The target here is a DUF6636 domain-containing protein from Bradyrhizobium, and the sequence shown may be just one domain of it. DUF stands for "domain of unknown function".

Target sequence: MVCQFYTDNGQGVLRCDIMNMETRPRRPADCDLDYGHAFEMSAKGNAERICTGDTVMDPSLPVLAYGEVWRRAGFTCRSEQAGLTCFNAMQHGFSLARGKQELF

The site is mostly a strand surface with loops at its edge. Its strands supply greasy residues (V69, F87, F104), charged ones (R71, R78, E80) and polar ones (T76, T85, N88, Q91). The loops add A43, K44, A73, G74, A89 and M90. A binder therefore meets aromatic patches with positive charges close by.

The binder is a nanobody, a single antibody domain that grips mainly with three loops, CDR1 to CDR3. Both chains are numbered sequentially from their first residue.

Starting nanobody: QVQLQESGGGLVQAGGSLRLSCVASGRISSFGPGVWFRQAPGKERKFVAAIPRSRILYAESVKGRFTISRDNAKNTVHLQMNSLKPEDTAVYYCHSVLSDDLSDYWGKGTQVTVSS

A model of the two together, with the target as the first chain:
């Protein structure tokens, strides 16, 4: 899994992609792009699975070792052998594993 | 001004239990503190548990022994520590990111010492 942190209009945004999923979701009717691999949230907003044709291309974010916690600008991510869980300052987030992707 | 205050630490024999609490005060969001870390002497501060909304996360070394919970009405998070081992000896820190300013806040820590 690969994550990118960036700032949009003064607010931090976390984008994470998971490319190796056991089951891909059905693409929504209003999505003209790839759907399923990309998850995004602002520091205070809801986490979402997004409609996008790109992937995270900027390797500037480090790969987290298992058990390692990453914290920046209101985000907290924890890497485990099964997957990655990230949450923001409103405690919204996503858990991404090969077998299941959940928003909370 | 925001403060996090831990309590409930102490000296306990191996196999015993302690219940830690962290209370947030000042201008904080309704979500209060949500993450516990610990630091053993000479070691880096390490993750213990977190409870973002309905999701619960534990470090592998504490799964099945520790239980995290939150009382949002009191801006309090608890860590119930059972079956304590000498390797659990550390200063336990409460951490939060507040929604208002996205700043990191840390408590001063509470010492937990587990004797064999």
């Amino acid at each position: 899994m690969v994550c990118q942190f960036y700032t949009d209009n003064g607010q931090g945004v976390l984008r994470c992609d998971i490319m190796n999923m056991e089951t891909r979701p059905r693409r929504p009717a209003d999505c003209d792009l790839d759907y399923g691999h990309a998850f995004e949230m602002s520091a205070k907003g809801n986490a979402e699975r997004i409609c996008t044709g790109d992937t995270v291309m900027d390797p500037s974010l480090p790969v987290l070792a298992y058990g390692e916690v990453w914290r920046r600008a209101g985000f907290t991510c924890r890497s485990e052998q099964a997957g990655l869980t990230c949450f923001n300052a409103m405690q919204h987030g996503f858990s991404l594993a090969r077998g299941k992707q959940e928003l909370f | 001004q925001v403060q996090l205050q831990e309590s409930g630490g102490g000296l306990v024999q191996a196999g015993g239990s302690l219940r830690l609490s962290c209370v947030a005060s000042g201008r904080i969001s309704s979500f209060g503190p949500g993450v516990w870390f610990r630091q053993a002497p000479g070691k880096e501060r390490k993750f213990v548990a977190a409870i973002p909304r309905s999701r619960i996360l534990y470090a592998e070394s504490v799964k099945g022994r520790f239980t995290i919970s939150r009382d949002n009405a009191k801006n309090t998070v608890h860590l119930q520590m059972n079956s304590l081992k000498p390797e659990d000896t550390a200063v336990y820190y409460c951490h939060s990111v507040l929604s208002d300013d996205l700043s990191d806040y840390w408590g001063k820590g509470t010492q937990v010492t587990v004797s064999s």

In the starting model, CDR1 put F31 on M90 and Q91, and V35 on F87. In CDR2, P52 sat against F87, Q91 and F104, R53 hydrogen-bonded around M90, Q91 and H92, R55 paired with E102, and L57 touched T85. In CDR3, V97 met G74 and A89, L102 met A43 and K44, and D104 formed a salt bridge with R71. From the framework, F47 covered V69 and R78, R70 hydrogen-bonded to Q91, and W106 lay on R71.

Everything below, structures and binding outcomes alike, was computed; nothing was measured. Each mutant was built on the current lead and compared with it.

## Mutant 1: F31K, R55D, L98T

Together, the F31K, R55D and L98T mutations seemed to hurt predicted binding, so the starting design stayed the lead. In CDR1, F31 had rested on the target's M90 and Q91, while K31 kept only Q91. In CDR2, R55 had formed a salt bridge with E102; D55 lost it but kept a hydrogen bond to S95 and contact with F104. In CDR3, residue 98 grazed A89 before and after. One likely factor is charge, since R55D put a negative side chain where the target already has the negative E102. The three changes were not separated.

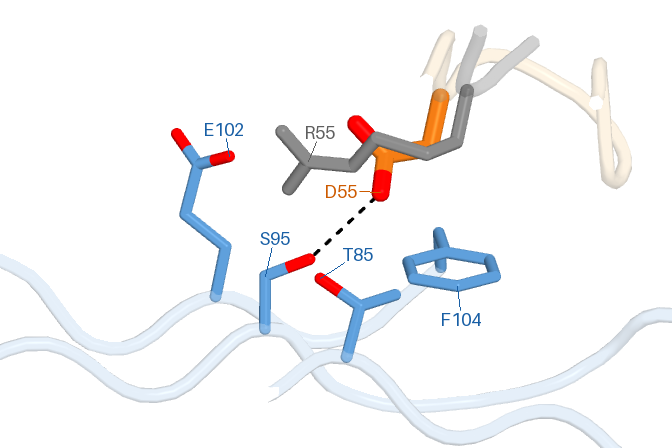
Close-up of R55D, with the old side chain in gray, the new one in orange and target residues T85, S95, E102 and F104 in blue. Each close-up shows one of several predicted models, with close polar atoms joined by dashes; the text follows the consensus of the predictions, so the two can differ.

## Mutant 2: F31W, R53V, V97I

If F31W, R53V and V97I were made, binding would probably be badly compromised, according to the prediction. The lead did not change. F31 had touched M90 and Q91 from CDR1, R53 had hydrogen-bonded to M90, Q91 and H92 from CDR2, and V97 had sat on G74 and A89 from CDR3. The model could not place this mutant reliably, so there were no new contacts to compare. All three new side chains are water-avoiding, and W31 is bulkier than the phenylalanine it replaced, so a poor fit is possible. The blame cannot be assigned to any one of them.

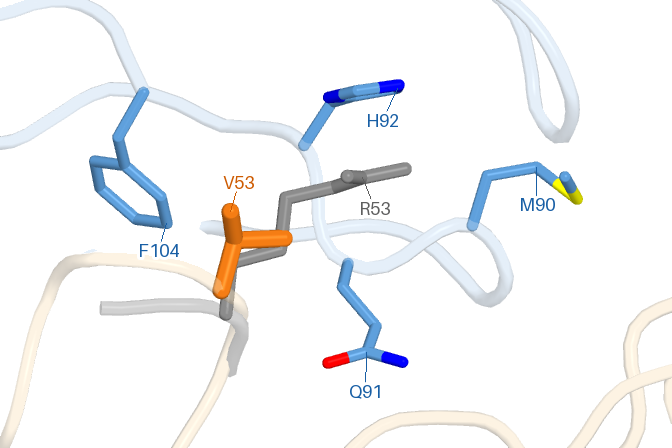
Close-up of R53V, with target residues M90, Q91, H92 and F104.

## Mutant 3: R53Y, L102P

R53Y and L102P vs. the current lead, on predicted binding: a large advantage to the lead, which was kept. R53 used its side chain to hydrogen-bond to H92 and to the backbone of M90, and its own backbone to bond to Q91. Over in CDR3, L102 packed against A43 and K44. The mutant's position on the target was too uncertain to show what replaced those contacts. Proline restricts the backbone, so L102P may have disturbed the CDR3 loop, but R53Y could equally have been at fault.

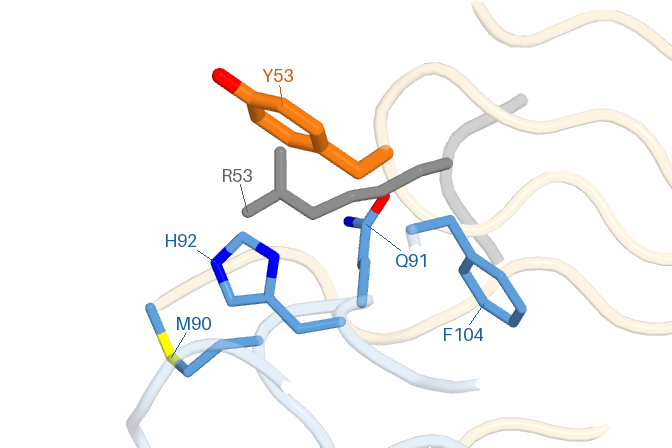
Close-up of R53Y, with target residues M90, Q91, H92 and F104.

## Mutant 4: P52E, R53K

Our model suggested that P52E and R53K, neighbors in CDR2, strongly hinder recognition of the target. Neither was carried forward. P52 had nestled against F87, Q91 and F104, next to R53 and its hydrogen bonds. No trustworthy arrangement emerged for the mutant, so its real contacts are unknown. P52E probably mattered, because a charged glutamate is a poor match for a spot lined by two phenylalanines. R53K kept the positive charge but changed the side chain's shape, and its share of the loss is unclear.

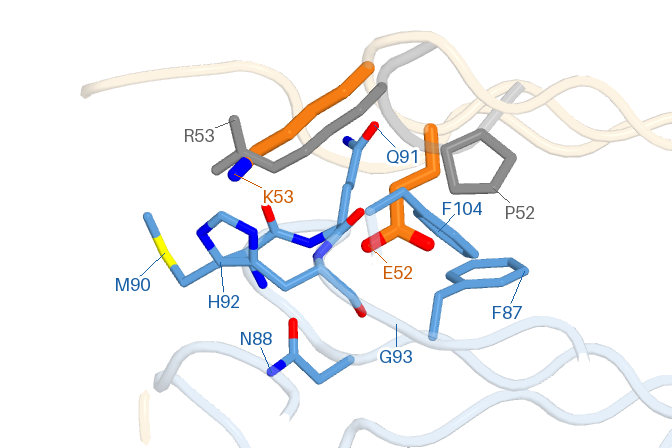
Close-up of P52E and R53K laid onto the earlier design's pose, with target residues F87, N88, M90, Q91, H92, G93 and F104.

## Mutant 5: R55T, S99A

Per the model, R55T and S99A together probably enhance recognition of the target, and this mutant became the current lead. In CDR2, R55 had bonded to S95, paired with E102 and touched F104. T55, shorter and uncharged, kept only F104. In CDR3, residue 99 held its backbone hydrogen bond to K44 after the change, as expected when only the side chain differs. The contact lists show losses rather than gains, so they do not explain the improvement, nor do they say which mutation brought it.

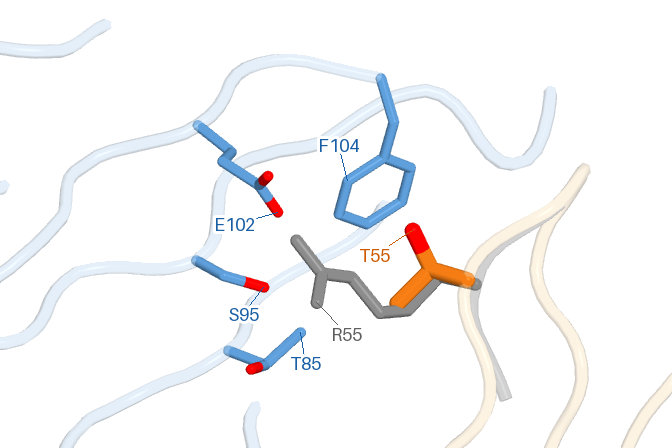
Close-up of R55T, with target residues T85, S95, E102 and F104.

## Mutant 6: T55E, D104N

T55E and D104N seemed, in the prediction, to hurt binding severely, and the lead stood. E55 still touched F104 and gained a hydrogen bond to S95, but it brought a negative charge close to E102. In CDR3, D104 had formed a salt bridge with R71, whereas the uncharged N104 only brushed that arginine. In CDR1, P33 picked up F87, A89 and Q91 as F31 let go of Q91. The likeliest reason is electrostatic: one mutation added a repulsion and the other removed an attraction. The test does not tell which counted more.

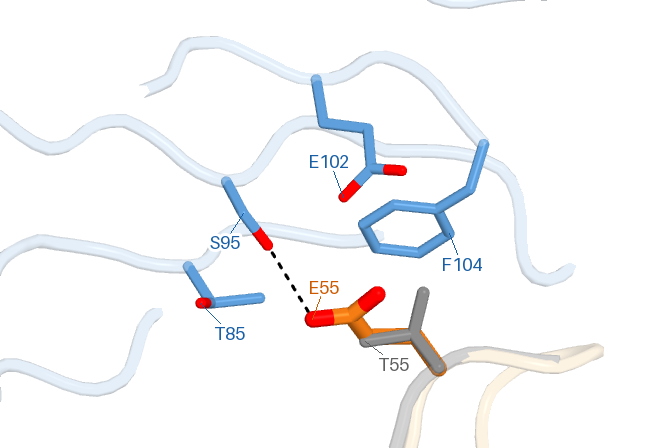
Close-up of T55E, with target residues T85, S95, E102 and F104.

## Mutant 7: L57F, D104G

If L57F and D104G were made, predicted binding would probably be heavily compromised. The lead carried on unchanged. L57, near the end of CDR2, had packed on T85, and D104 had held R71 through opposite charges. The mutant could not be docked with any confidence, which leaves its contacts unreadable. Glycine has no side chain to offer R71, so losing the acid is a reasonable suspect. Whether the larger ring at position 57 also did harm stayed open.

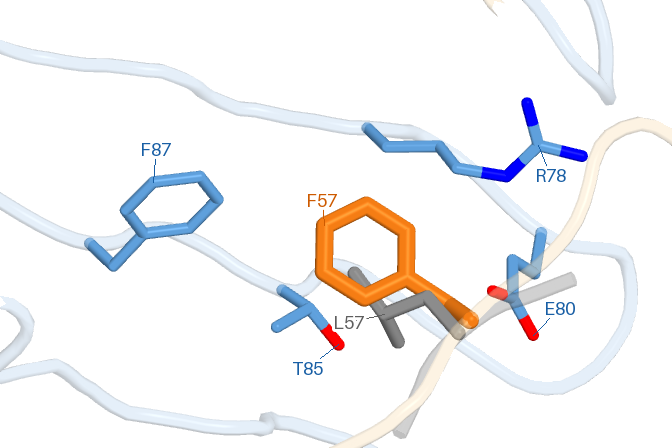
Close-up of L57F, with target residues R78, E80, T85 and F87.

## Mutant 8: D100E, D104E

D100E and D104E vs. the current lead, on predicted binding: advantage to the mutant, which became the new lead. Both mutations lengthened an acidic CDR3 side chain by one carbon without altering its charge. D100 had only skimmed K44, while E100 made a backbone hydrogen bond to it. E104 preserved the salt bridge with R71. Keeping a negative charge opposite that arginine fits the result, and the added K44 bond may have helped, though the two mutations were never tested apart.

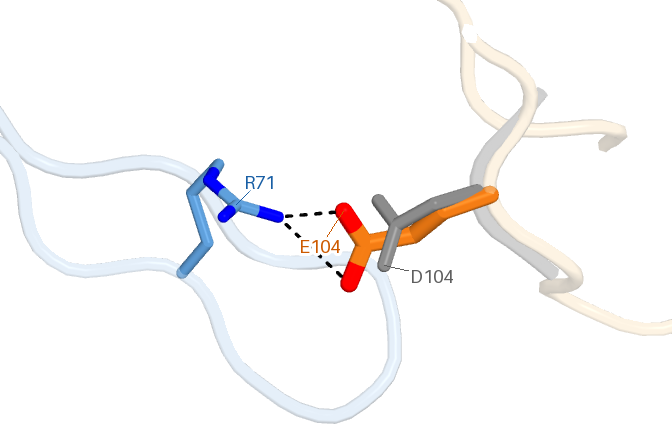
Close-up of D104E, with target residue R71.

## Mutant 9: R53T, L102F

Our model suggested that R53T and L102F greatly hinder recognition of the target, so both were dropped. F102 actually touched more of the target than L102 had, adding A73 and A89 to A43, K44 and G74. T53 fared differently. It lost every hydrogen bond R53 had made to M90, Q91 and H92, including the one from its backbone, and gained only contact with F104. Nearby, G32 lost its backbone bond to Q91, and F31 and P52 also came off Q91. The lost hydrogen bonding may outweigh the extra greasy contact, although the pairing leaves that unproven.

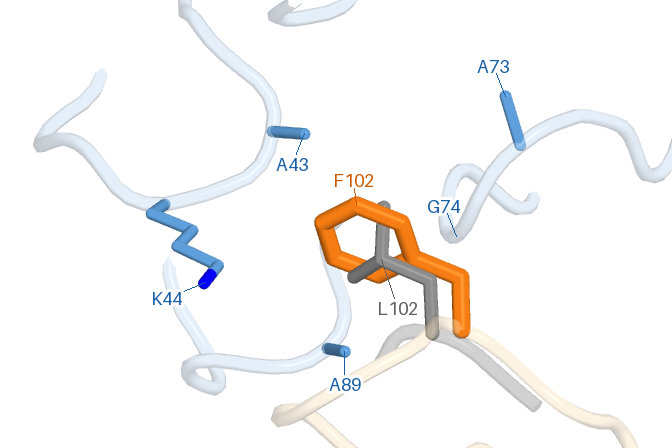
Close-up of L102F, with target residues A43, K44, A73, G74 and A89.

## Mutant 10: E100Q, E104V

Per the model, E100Q and E104V probably impair recognition of the target, and by a wide margin. The lead was retained. Q100 kept the backbone hydrogen bond to K44, so that contact survived the loss of charge. V104 had no steady partner, and the salt bridge to R71 was gone. Valine cannot pair with a positive charge, which makes E104V the more likely cause. In CDR1, P33 moved onto F87, A89 and Q91, while F31 and G32 lost their contacts with Q91.

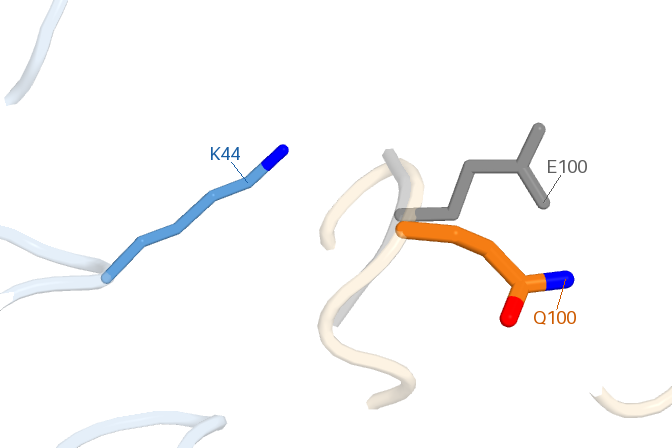
Close-up of E100Q, with target residue K44.

## Mutant 11: R53G, T55V

R53G and T55V, both in CDR2, seemed to do nothing to predicted binding overall. With no clear gain, the lead stayed in place. G53 gave up all the side-chain contacts R53 had made with M90, Q91 and H92, but its backbone still bonded to Q91. V55 stayed on F104, much as T55 had. P33 gained F87, A89 and Q91, while F31 and G32 lost Q91. One reading is that the retained backbone bond and the new P33 contacts made up for the missing arginine. Opposing effects from the two mutations could also have canceled.

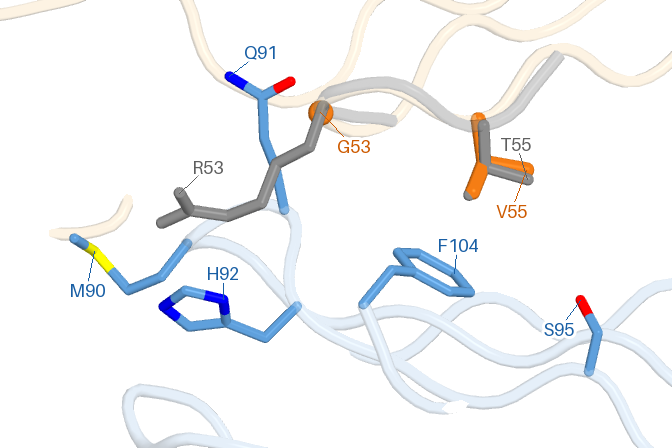
Close-up of R53G and T55V, with target residues M90, Q91, H92, S95 and F104.

## Mutant 12: F31N, V35M, T55L

If F31N, V35M and T55L were made, predicted binding would probably be compromised, and none was kept. In CDR1, F31 had packed on Q91, and N31 replaced that with a backbone hydrogen bond. M35 stayed on F87 and L55 on F104, so those two swaps held their main partners. Elsewhere P33 gained F87, A89 and Q91, but P52 lost Q91 and R53 lost its bond to the backbone of M90. Trading an aromatic ring for small, polar asparagine may have cost some packing, but three mutations share this result.

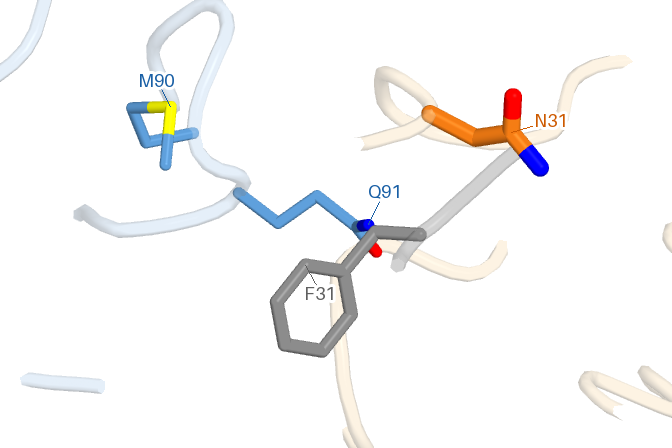
Close-up of F31N, with target residues M90 and Q91.

## Mutant 13: P52D, L57I

P52D and L57I vs. the current lead, on predicted binding: a very large advantage to the lead, which remained. P52 had been in contact with F87, Q91 and F104, and L57 with T85. The prediction gave no dependable placement, so nothing can be said about what D52 or I57 touched. Aspartate's charge is ill suited to a place beside two aromatic rings, and that is the plainest explanation. L57I is a gentler swap between greasy side chains of equal size, but it was not tested alone.

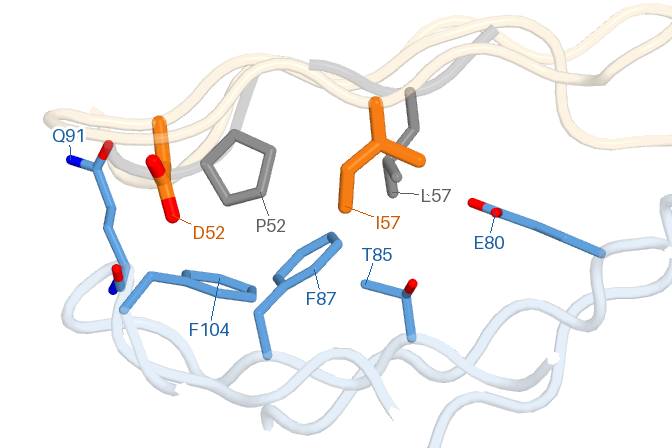
Close-up of P52D and L57I, with target residues E80, T85, F87, Q91 and F104.

## Mutant 14: A50K, L57F

Our model suggested that A50K and L57F, both in CDR2, severely hinder recognition of the target. The lead was unaffected. A50 is tiny and had made only slight contact with F87, and L57 had packed on T85. Once more the mutant's pose was too doubtful to interpret. Lysine is long and positively charged, so it may have been hard to accommodate where alanine had sat near a phenylalanine. L57F may have contributed too.

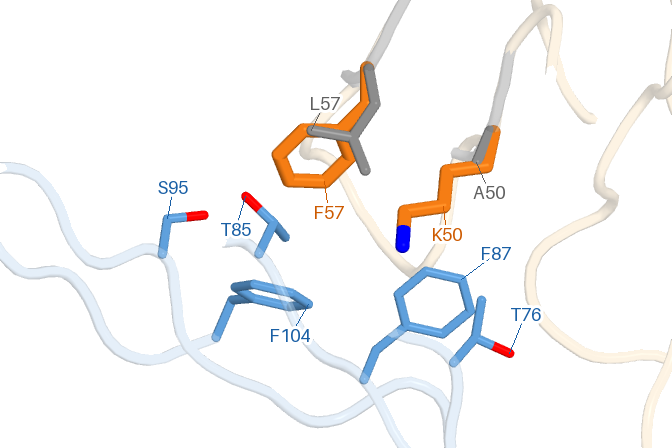
Close-up of L57F and A50K laid onto the earlier design's pose, with target residues T76, T85, F87, S95 and F104.

## Mutant 15: T55D, A59P

Per the model, T55D and A59P probably impair recognition of the target, again by a large margin, and the lead held. D55 still met F104 but set its negative charge near E102. Residue 59, at the far end of CDR2, made only marginal contact with R78 either way. P33 gained F87 and A89, and R53 gained F104, while F31, G32 and P52 all lost Q91. Repulsion between D55 and E102 is a sensible partial reason, though proline's stiffness at position 59 could have added to the damage.

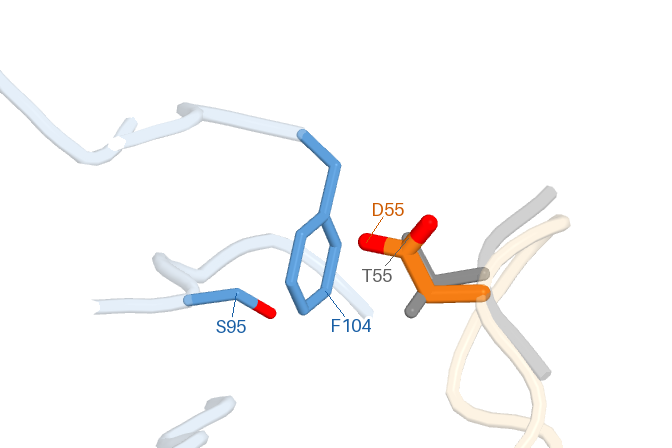
Close-up of T55D, with target residues S95 and F104.

## Mutant 16: T55V, E104V

T55V and E104V seemed, in the prediction, to hurt binding, and the lead was kept. V55 held on to F104 just as T55 had. V104 lost the salt bridge with R71 and found no steady replacement. R53 gained F104 and L57 gained R78, while P52 lost Q91. The missing charge opposite R71 is the likeliest reason, since the contact at position 55 was maintained.

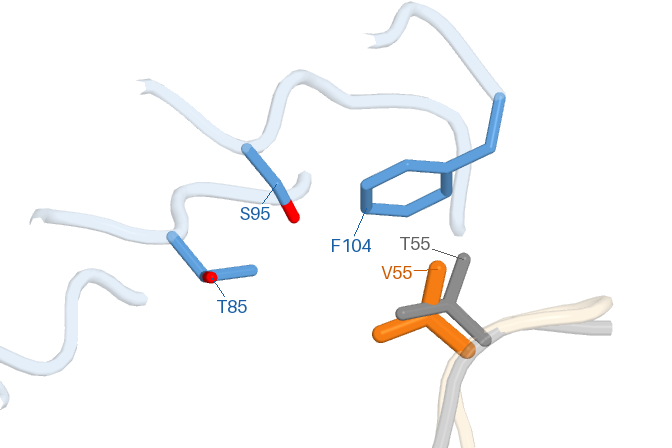
Close-up of T55V, with target residues T85, S95 and F104.

## Mutant 17: S29E, V35L, R53G

If S29E, V35L and R53G were made, predicted binding would probably be improved, and all three were carried forward in a new lead. In CDR1, E29 had no steady target contact, just like S29, and L35 stayed on F87 with a slightly larger greasy side chain. In CDR2, G53 lost the side-chain bonds of R53 but kept its backbone bond to Q91. P33 now packed on F87, A89 and Q91, while F31 and P52 lost Q91. Better greasy packing around F87 is a plausible reason, but the credit belongs to the trio.

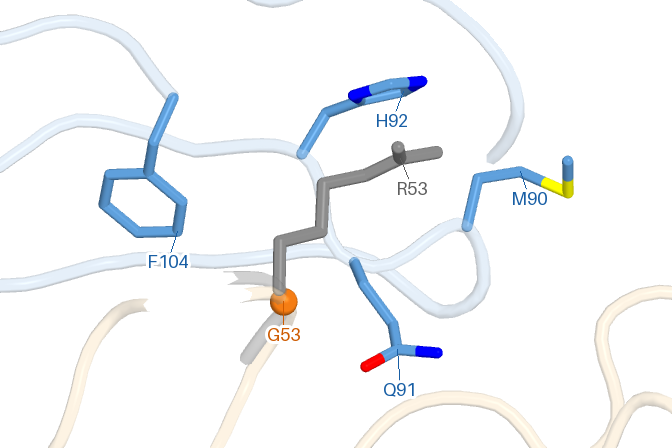
Close-up of R53G, with target residues M90, Q91, H92 and F104.

## Mutant 18: L35V, T55R

L35V and T55R vs. the current lead, on predicted binding: advantage to the lead. Both mutations restored residues from the starting design. V35 still packed on F87. R55 regained its salt bridge with E102 and stayed on F104, and E104 added packing on R71, but V97 lost A89. The contacts do not readily account for the drop; evidently the extra salt bridge was not enough to give a predicted benefit here.

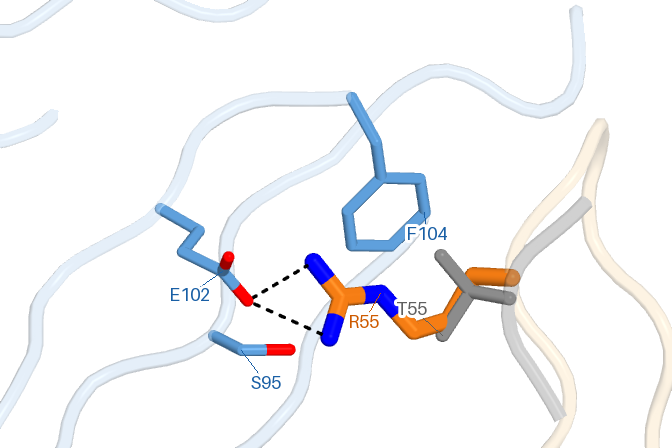
Close-up of T55R, with target residues S95, E102 and F104.

## The final design

The best design overall was the lead set by S29E, V35L and R53G, which also carried R55T, S99A, D100E and D104E. It was predicted to bind far better than the starting nanobody, with a confidently modelled interface.

Final nanobody: QVQLQESGGGLVQAGGSLRLSCVASGRIESFGPGLWFRQAPGKERKFVAAIPGSTILYAESVKGRFTISRDNAKNTVHLQMNSLKPEDTAVYYCHSVLAEDLSEYWGKGTQVTVSS

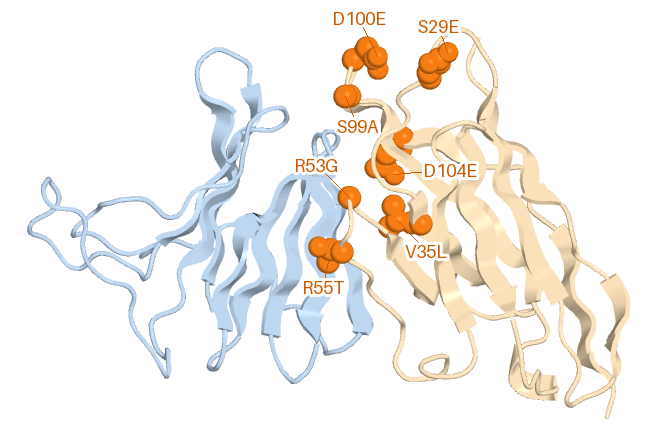
The whole final complex, with the target in pale blue, the binder in pale orange and the side chains that differ from the start as orange spheres.

## What this target wants from a binder

The predictions favor an acid at position 104, facing R71. Aspartate and glutamate both kept the salt bridge, while asparagine, glycine and valine all came in mutants that ranked lower. Each had a partner mutation, but the pattern is consistent.

They also favor a greasy center over F87 and F104. Proline suits position 52, and both mutants with an acid there did very badly. Leucine at 35 belongs to the best design, and P33 adds contacts with F87, A89 and Q91. Leucine at 57 is the safe choice, though its replacements were never tested alone.

Position 55 appears to want something small and uncharged. Threonine served best, and valine was tolerated in one pairing. Acids, which sit near E102, are best avoided, and arginine's salt bridge with E102 brought no visible advantage.

At position 53, glycine worked in the final design by bonding to Q91 through its backbone. Valine, tyrosine, lysine and threonine all appeared in heavily weakened mutants, so filling that spot looks risky. Phenylalanine is the prudent choice at 31, since lysine, tryptophan and asparagine all came with losses.

In CDR3, residues 99 and 100 reach K44 through their backbones, so the loop's shape probably matters more there than the side chains. V97 and L102 add greasy contact with the neighboring loops and are best left alone. F47 and R70 also contribute contacts, but neither was ever changed, so their importance remains untested.